A glycine partway along one of the target's helices gives this site its character. With no side chain, it leaves an opening in a surface that is otherwise largely hydrophobic, with charged residues at the edges. The target is a bacterial LuxR family transcriptional regulator, possibly a single domain of it, and the binder is a 78-residue minibinder. All structures and outcomes here are computed predictions, and none comes from a binding experiment.

Target sequence: MSIRITITDDHAIVREGLAALLSTRTDMEIVGEASTGHQTLDLVQRTQPDVAIIDLALPDIDGFEVVEHLRTLAPQTAVVLLTMHRSRQHVRRAFALGVSAYVLKESAGADLIEAVRAAHQKRRYISPTLADVLLEQDEPSPLERLSERERQVLVRVVRGMSSAEIAEELHLSPKTVETYRSRIMDKLDIHDIPGLVKFAIQEGLISLD

Starting binder: PVTINELFTTLEEAVSSGGSREEILRLLRRALRAVLRILRRQRQNPPDDDDDPDDDDFDPEELHDIVRRLFSILFRRW

This is the structural model for those sequences.
């Protein structure tokens, strides 16, 4: 019988492309699609697929949190994470949570079919290009380039505090806080708040609870 | 009617000539939907060797290669 698959990604064109790719294989059947984490939980619970392909970057909840909930809601469903992120920490966390495969979106055309089959067979799969990332020696975390003060400011910025609020809490002037914000953005090469939030999630500084 | 080969050729020309992101994604979506229609048709009505000689069937591996190429465009450097 066919491998029953669900697809989760918040971009319609990505879901269309994945559907086309998977539909070229006669042993694979798409049984549903979702665009959010909450929709994914409902969809997987209803359809009980063999494999759930899930994007880490979902608009409502953390993709890792979706994986955690699926361990309870659908323990027989193998999870294939599909993502733009090449982070070693994300790969390690995914497999620690019991994910079956970690696949880069940019290489999904080459990798996804094998990843789905491996996941269905209860074997682990990782995109070959990520093997090099896992074999590299640990480089210092970008957080290590930040001073203690810069880190204190970063955490508060990503929690949504204004420069005035941060200044009051840390006993600084608002101008000094703006200077720290500028230094943080320069050091991280990240120049908007959504980017800083994504970075903080990647480094484990916050979660989207 | 525009064939998948015509859509793919137009898409590749737009990419190589530096067409706008919006135009490339529009063409990509049309090509992907065209492939999906063919795949659905083939699953419902598998090709018959004795069928109409004008039958425009694609080999499954040929369709797979087309989709891989389309997917690579989706995630090109943007």
């Amino acid at each position: 019988m066919s491998i029953r698959i669900t697809i989760t990604d918040d971009h319609a064109i990505v879901r269309e492309g994945l559907a086309a790719l998977l539909s070229t294989r006669t042993d694979m059947e798409i049984v549903g699609e979702a665009s959010t984490g909450h929709q994914t939980l409902d969809l997987v619970q209803r359809t009980q697929p063999d494999v759930a392909i899930i994007d880490l970057a979902l608009p409502d909840i953390d993709g890792f949190e979706v994986v955690e909930h699926l361990r309870t809601l659908a323990p027989q469903t193998a999870v294939v994470l599909l993502t733009m992120h090449r982070s070693r920490q994300h790969v390690r966390r995914a497999f620690a949570l019991g994910v079956s495969a970690y696949v880069l979106k940019e290489s999904a055309g080459a990798d996804l079919i094998e990843a789905v089959r491996a996941a269905h067979q209860k074997r682990r799969y990782i995109s070959p290009t990520l093997a090099d990332v896992l074999l590299e020696q640990d480089e210092p975390s970008p957080l290590e380039r930040l001073s203690e003060r810069e880190r204190q400011v970063l955490v508060r910025v990503v929690r949504g505090m204004s420069s005035a609020e941060i200044a009051e809490e840390l006993h600084l002037s608002p101008k000094t806080v703006e200077t720290y914000r500028s230094r943080i953005m320069d050091k991280l090469d990240i120049h908007d708040i959504p980017g800083l939030v994504k970075f903080a999630i990647q480094e484990g500084l916050i979660s989207l609870d | 009617p525009v064939t998948i080969n015509e859509l793919f050729t137009t898409l590749e020309e737009a990419v190589s000539s530096g067409g706008s992101r919006e135009e490339i994604l529009r063409l990509l979506r049309r090509a992907l939907r065209a492939v999906l229609r063919i795949l659905r048709r083939q699953r419902q009505n598998p090709p018959d060797d004795d069928d109409d000689p004008d039958d425009d069937d694609f080999d499954p591996e040929e369709l797979h290669d087309i989709v891989r190429r389309l997917f690579s465009i989706l995630f090109r450097r943007w």

The glycine is target G17, on the helix that also carries I13, V14, E16, A20, S23 and T24. The binder meets it with its second helix (contacts from L25 to R43) and its third (E61 to F75). Each design edits the incumbent, meaning the best binder so far, and is ranked against it on predicted binding.

The first design combines R43Y and L74F and ranks far lower. Binder R43, on helix 2, hydrogen bonds to the backbone of target S23, R25 and M28, while L74, on helix 3, rests against target I13 and V14. With both replaced, the binder has no reliable modelled placement. Lost hydrogen bonds or crowding by the new rings could be responsible, and the edits cannot be separated.

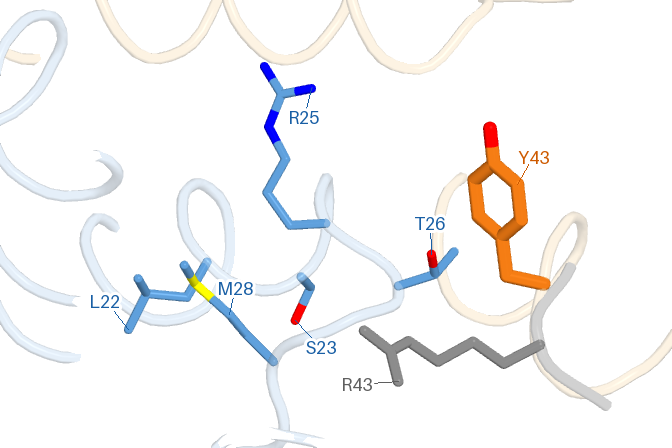
R43Y beside target S23, R25 and M28, with the old side chain gray, the new one orange and target residues blue. Only one of the repeated predictions is pictured each time, with dashes for its possible hydrogen bonds; the description keeps to bonds found in a majority of the models.

L36Q ranks lower. On helix 2, the leucine covers target A19 and A20. Glutamine keeps A20 and hydrogen bonds to the backbone of target E16, but gives up A19, and binder L25, R29 and R68 each lose a contact. In this setting, the new bond apparently does not pay for the disturbance around it.

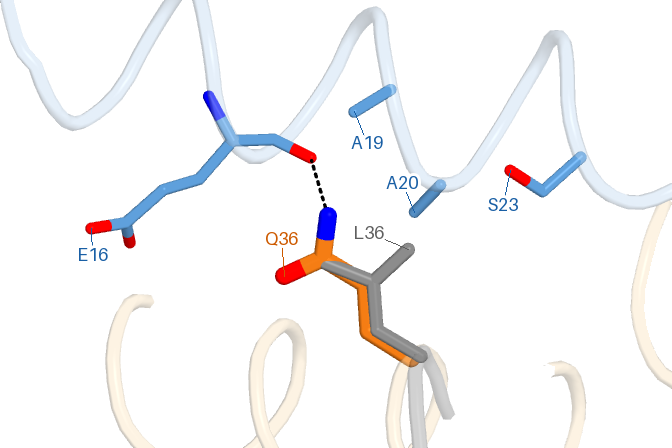
L36Q with target E16, A19, A20 and S23.

With L25M and H64R together, the design ranks lower. The methionine on helix 2 only grazes target I13, which leucine had covered. On helix 3, arginine retains contact with target T24 and reaches I113, but drops the histidine's hydrogen bond to T24 and puts a positive charge near target R25. Either the looser packing or the repulsion could account for the result.

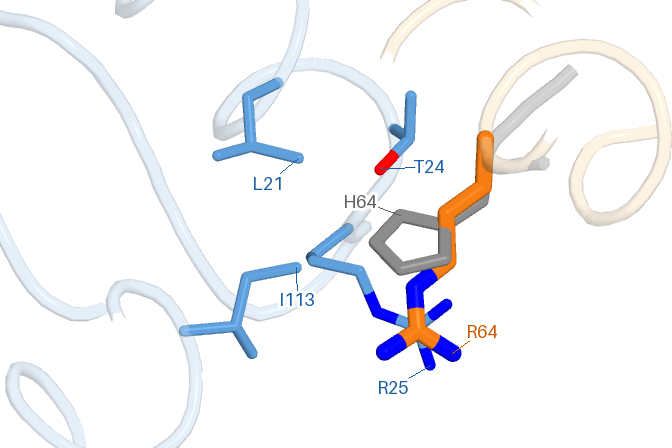
H64R among target L21, T24, R25 and I113.

Next is L32A, which ranks far lower. This helix 2 leucine lies directly over target G17, and with alanine the prediction no longer settles on a dependable complex. Since glycine offers no side chain, the binder probably has to supply the bulk that closes the gap, and a methyl group is too short.

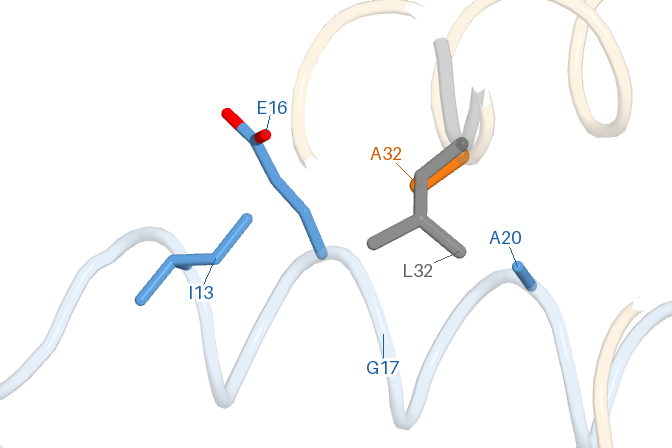
L32A facing target I13, E16, G17 and A20.

The pair P60F and V67H also ranks far lower. Both are on helix 3, where P60 only brushes target R25 and V67 nestles against target A20, L21 and T24. The modelled docking becomes uncertain, so there are no new contacts to read. A polar ring may suit the valine's largely hydrophobic niche poorly, though replacing the proline could matter too.

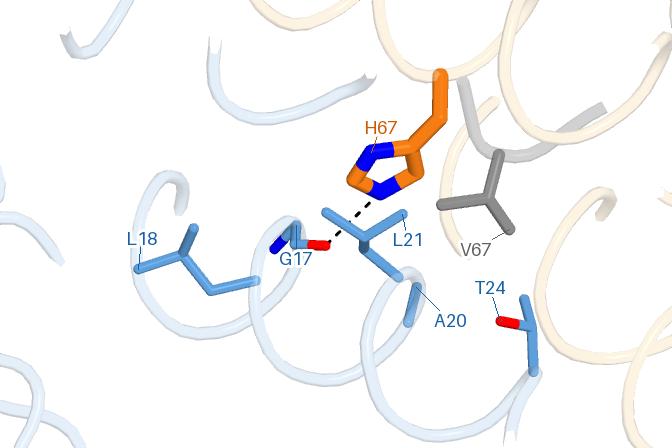
V67H near target G17, A20, L21 and T24.

L32F ranks higher and becomes the incumbent. Where leucine touched only target G17, phenylalanine spreads across I13, E16, G17 and A20. A flat ring can lie close to a helix where a glycine leaves room, which likely explains the gain and fits the result with alanine. The improvement comes even though binder R43 loses its bond to target M28.

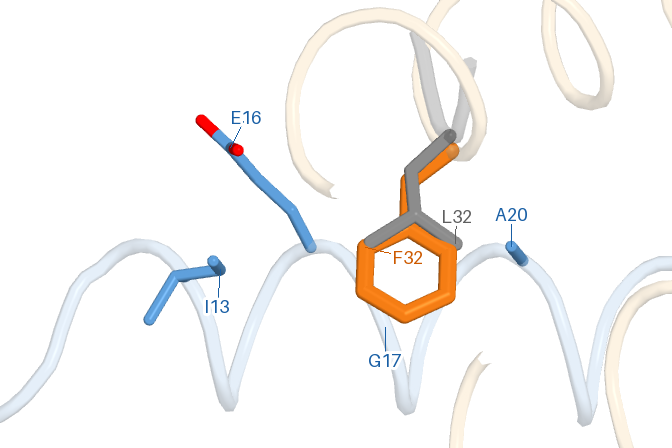
L32F over target I13, E16, G17 and A20.

R68E with F71A ranks about level, so the incumbent stays. On helix 3, glutamate still touches target G109 but lacks the arginine's hydrogen bond to its backbone. Alanine gives up the ring's contacts with target G17, L18 and A108 and just skims G109. Binder F75 picks up L18 and A108 while leaving M84, which may explain how so large a truncation is absorbed.

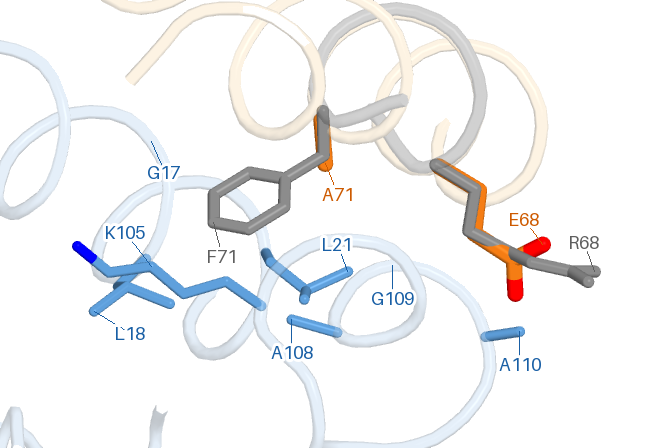
F71A and R68E with target G17, L18, A108 and G109.

E61D leaves the ranking essentially unchanged and is not kept. The shorter acid on helix 3 still forms the salt bridge with target R25, and binder H64 adds a contact with target I113. Charge seems to matter more than reach here.

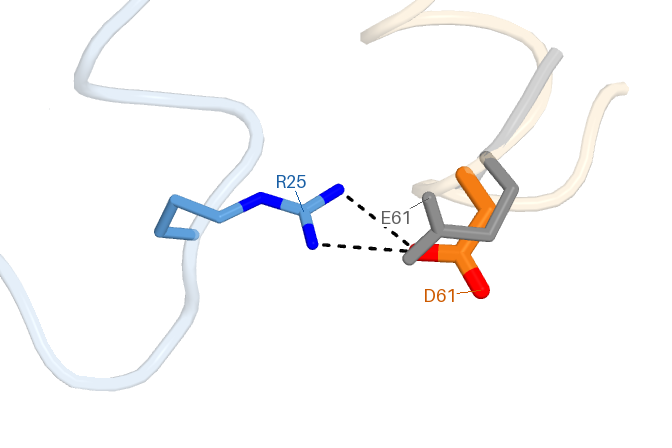
E61D next to target R25.

For R43E, the ranking is lower. In the incumbent, the arginine hydrogen bonds to the backbone of target S23, whereas glutamate makes no lasting contact. Backbone carbonyls at the end of a helix welcome a hydrogen bond donor, and a carboxylate cannot serve as one.

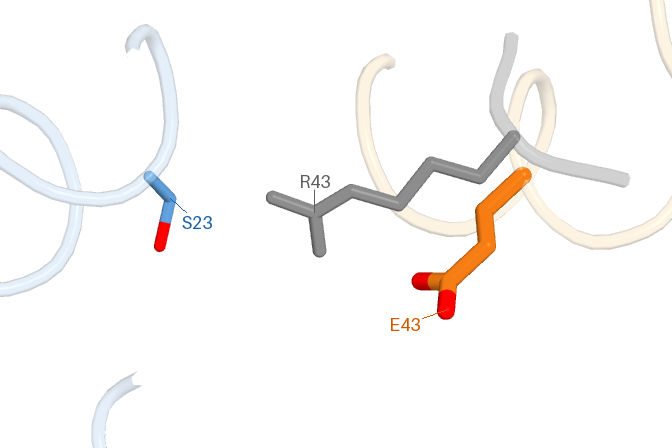
R43E near target S23.

Combining L36W and R43Q gives a design that ranks far lower. Tryptophan leaves target A19 and A20 for S23, and glutamine trades the backbone bond to S23 for a glancing touch. Binder F32 also loses target A20, and H64 moves its hydrogen bond from target T24 to R25. The indole may be too bulky for the shallow alanine patch, but its effect is entangled with losing the arginine.

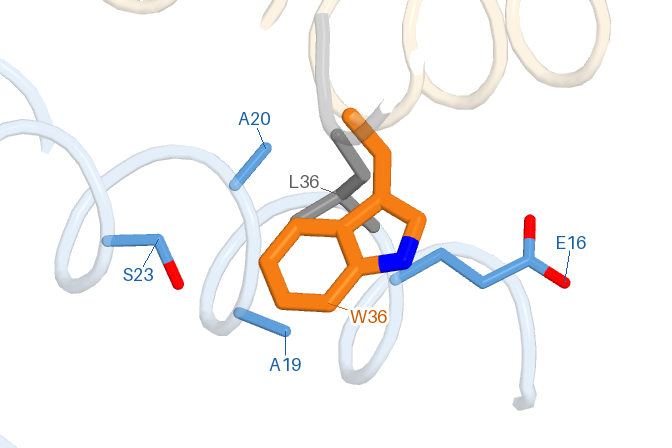
L36W alongside target E16, A19, A20 and S23.

F71V plus L74Q ranks on a par with the incumbent, and neither edit is carried forward. Valine keeps target G17 and A108, exchanging L18 for L21 and G109. Glutamine lets go of target V14 but stays against I13 and hydrogen bonds to its backbone. Again, the binder seems able to manage without a ring at 71.

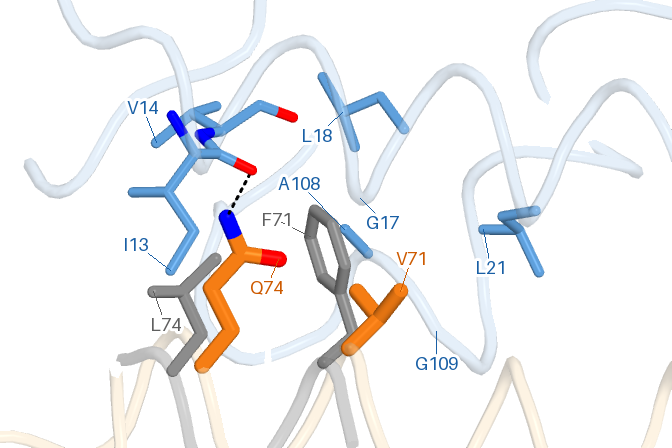
F71V and L74Q with target I13, V14, G17, L21 and A108.

F32I and F75L together rank far lower. Isoleucine holds only target E16, uncovering I13, G17 and A20. Leucine, at the end of helix 3, keeps target K105 but loses V14, M84 and E106. The salt bridge from binder R29 to target E16 goes as well. Both edits shrink the covered surface, so neither can take the blame alone.

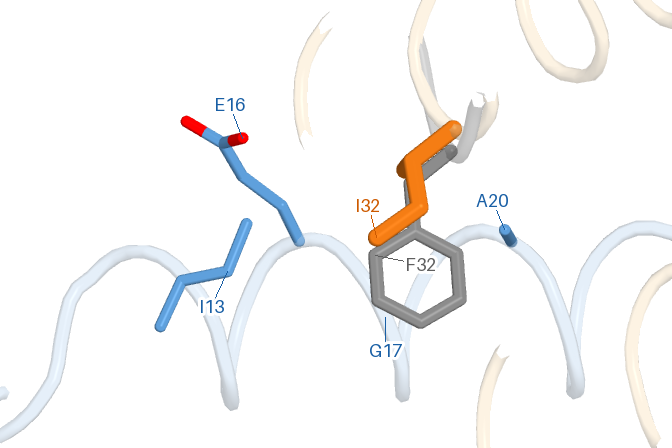
F32I opposite target I13, E16, G17 and A20.

L25F ranks higher, making it the new incumbent. The ring meets target I13, as leucine did, and the visible changes lie elsewhere. Binder W78, at the C terminus, gains target H11 and I13, and F71 gains L21, while L74 loses V14. The larger side chain may help organize a hydrophobic cluster around I13.

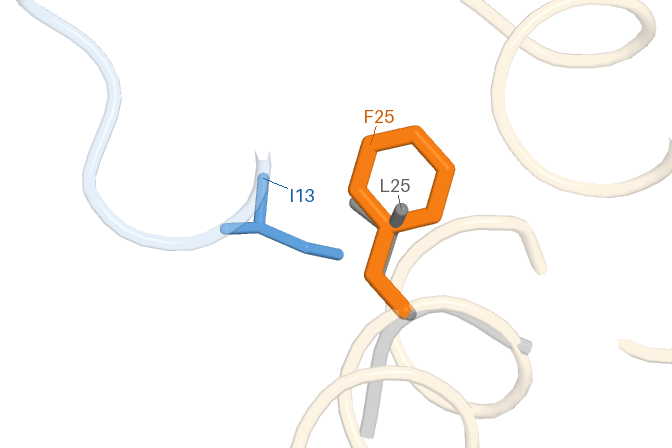
L25F against target I13.

R43N ranks lower. Asparagine loses the bond to the target S23 backbone and finds no consistent partner, and binder W78 comes away from target H11, I13 and V14. An amide can donate hydrogen bonds, so this result suggests that the arginine's length or positive charge also counts.

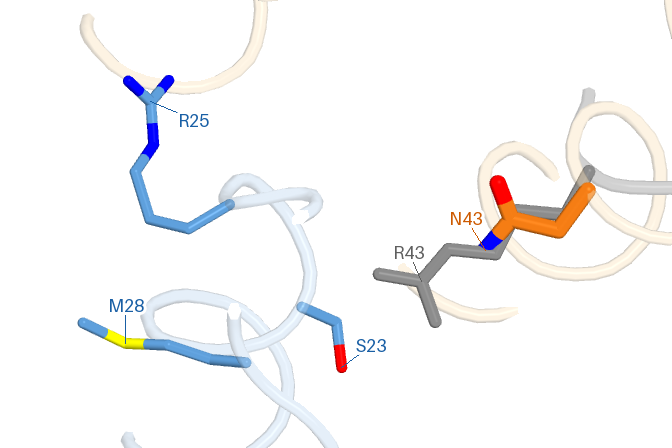
R43N with target S23, R25 and M28.

V35I with F71L ranks higher and takes over as the incumbent. On helix 2, isoleucine has only a faint contact with target A20, where valine had a firmer one. Leucine at 71 keeps target G17 and L21 but releases L18. Binder L74 regains target V14, while F32 loses A20 and F75 loses M84. These contacts do not explain the gain, and neither edit is tested alone.

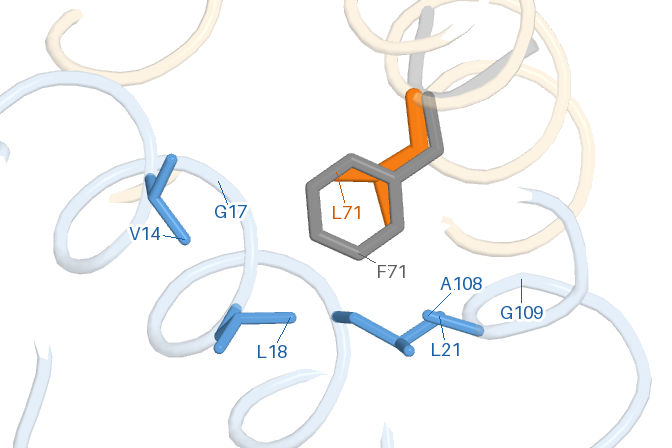
F71L among target V14, G17, L18 and L21.

On this background, L36Q ranks about the same and is not adopted. Glutamine again bonds to the backbone of target E16, but now keeps both A19 and A20, and binder F32 recovers A20. The packing survives this time, which may be why an edit that cost something earlier is tolerated.

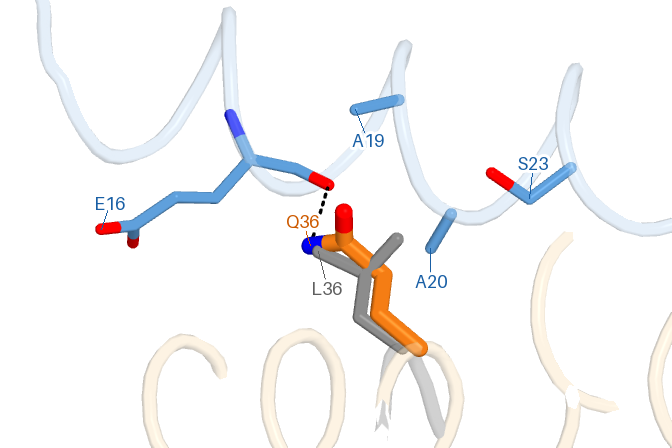
L36Q with target E16, A19, A20 and S23.

The best design overall carries L25F, L32F, V35I and F71L. It ranks far higher than the starting binder, and its interface is predicted with confidence.

Final binder: PVTINELFTTLEEAVSSGGSREEIFRLLRRAFRAILRILRRQRQNPPDDDDDPDDDDFDPEELHDIVRRLLSILFRRW

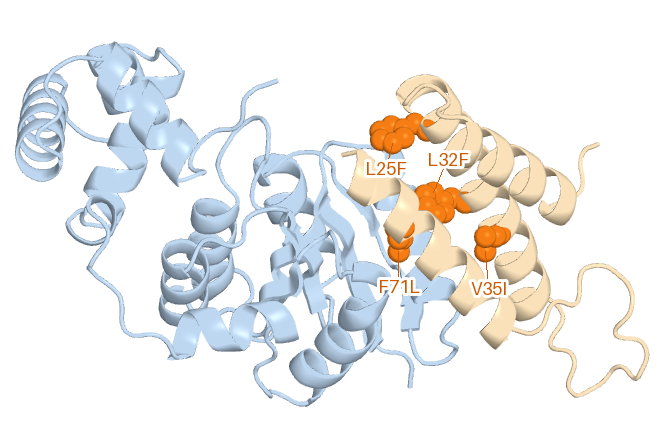
The final complex, with the target pale blue, the binder pale orange and the side chains that differ from the start as orange spheres.

The predictions favor a binder that covers the target's glycine and the hydrophobic surface beside it. Binder position 32 does best with phenylalanine over target G17, and alanine there is the clearest thing to avoid. Phenylalanine is also preferred at 25, joining binder L28, L74 and W78 around target I13. Position 71 appears more permissive, with leucine in the best design. Leucine suits the target alanines opposite 36, and glutamine's fit there depends on the background. Binder V67 and F75 are worth retaining, and tryptophan at 36 is suspect, although that evidence comes from paired edits.

At the polar edges, the predictions favor arginine at binder 43, long enough to reach the target backbone around S23 to M28. Every design that replaces it ranks lower. Either acid at 61 can pair with target R25, and histidine at 64 bonds to target T24 without the likely repulsion an arginine brings. Binder R29 and R33 complement target E16 in the final model, though neither is tested by an edit.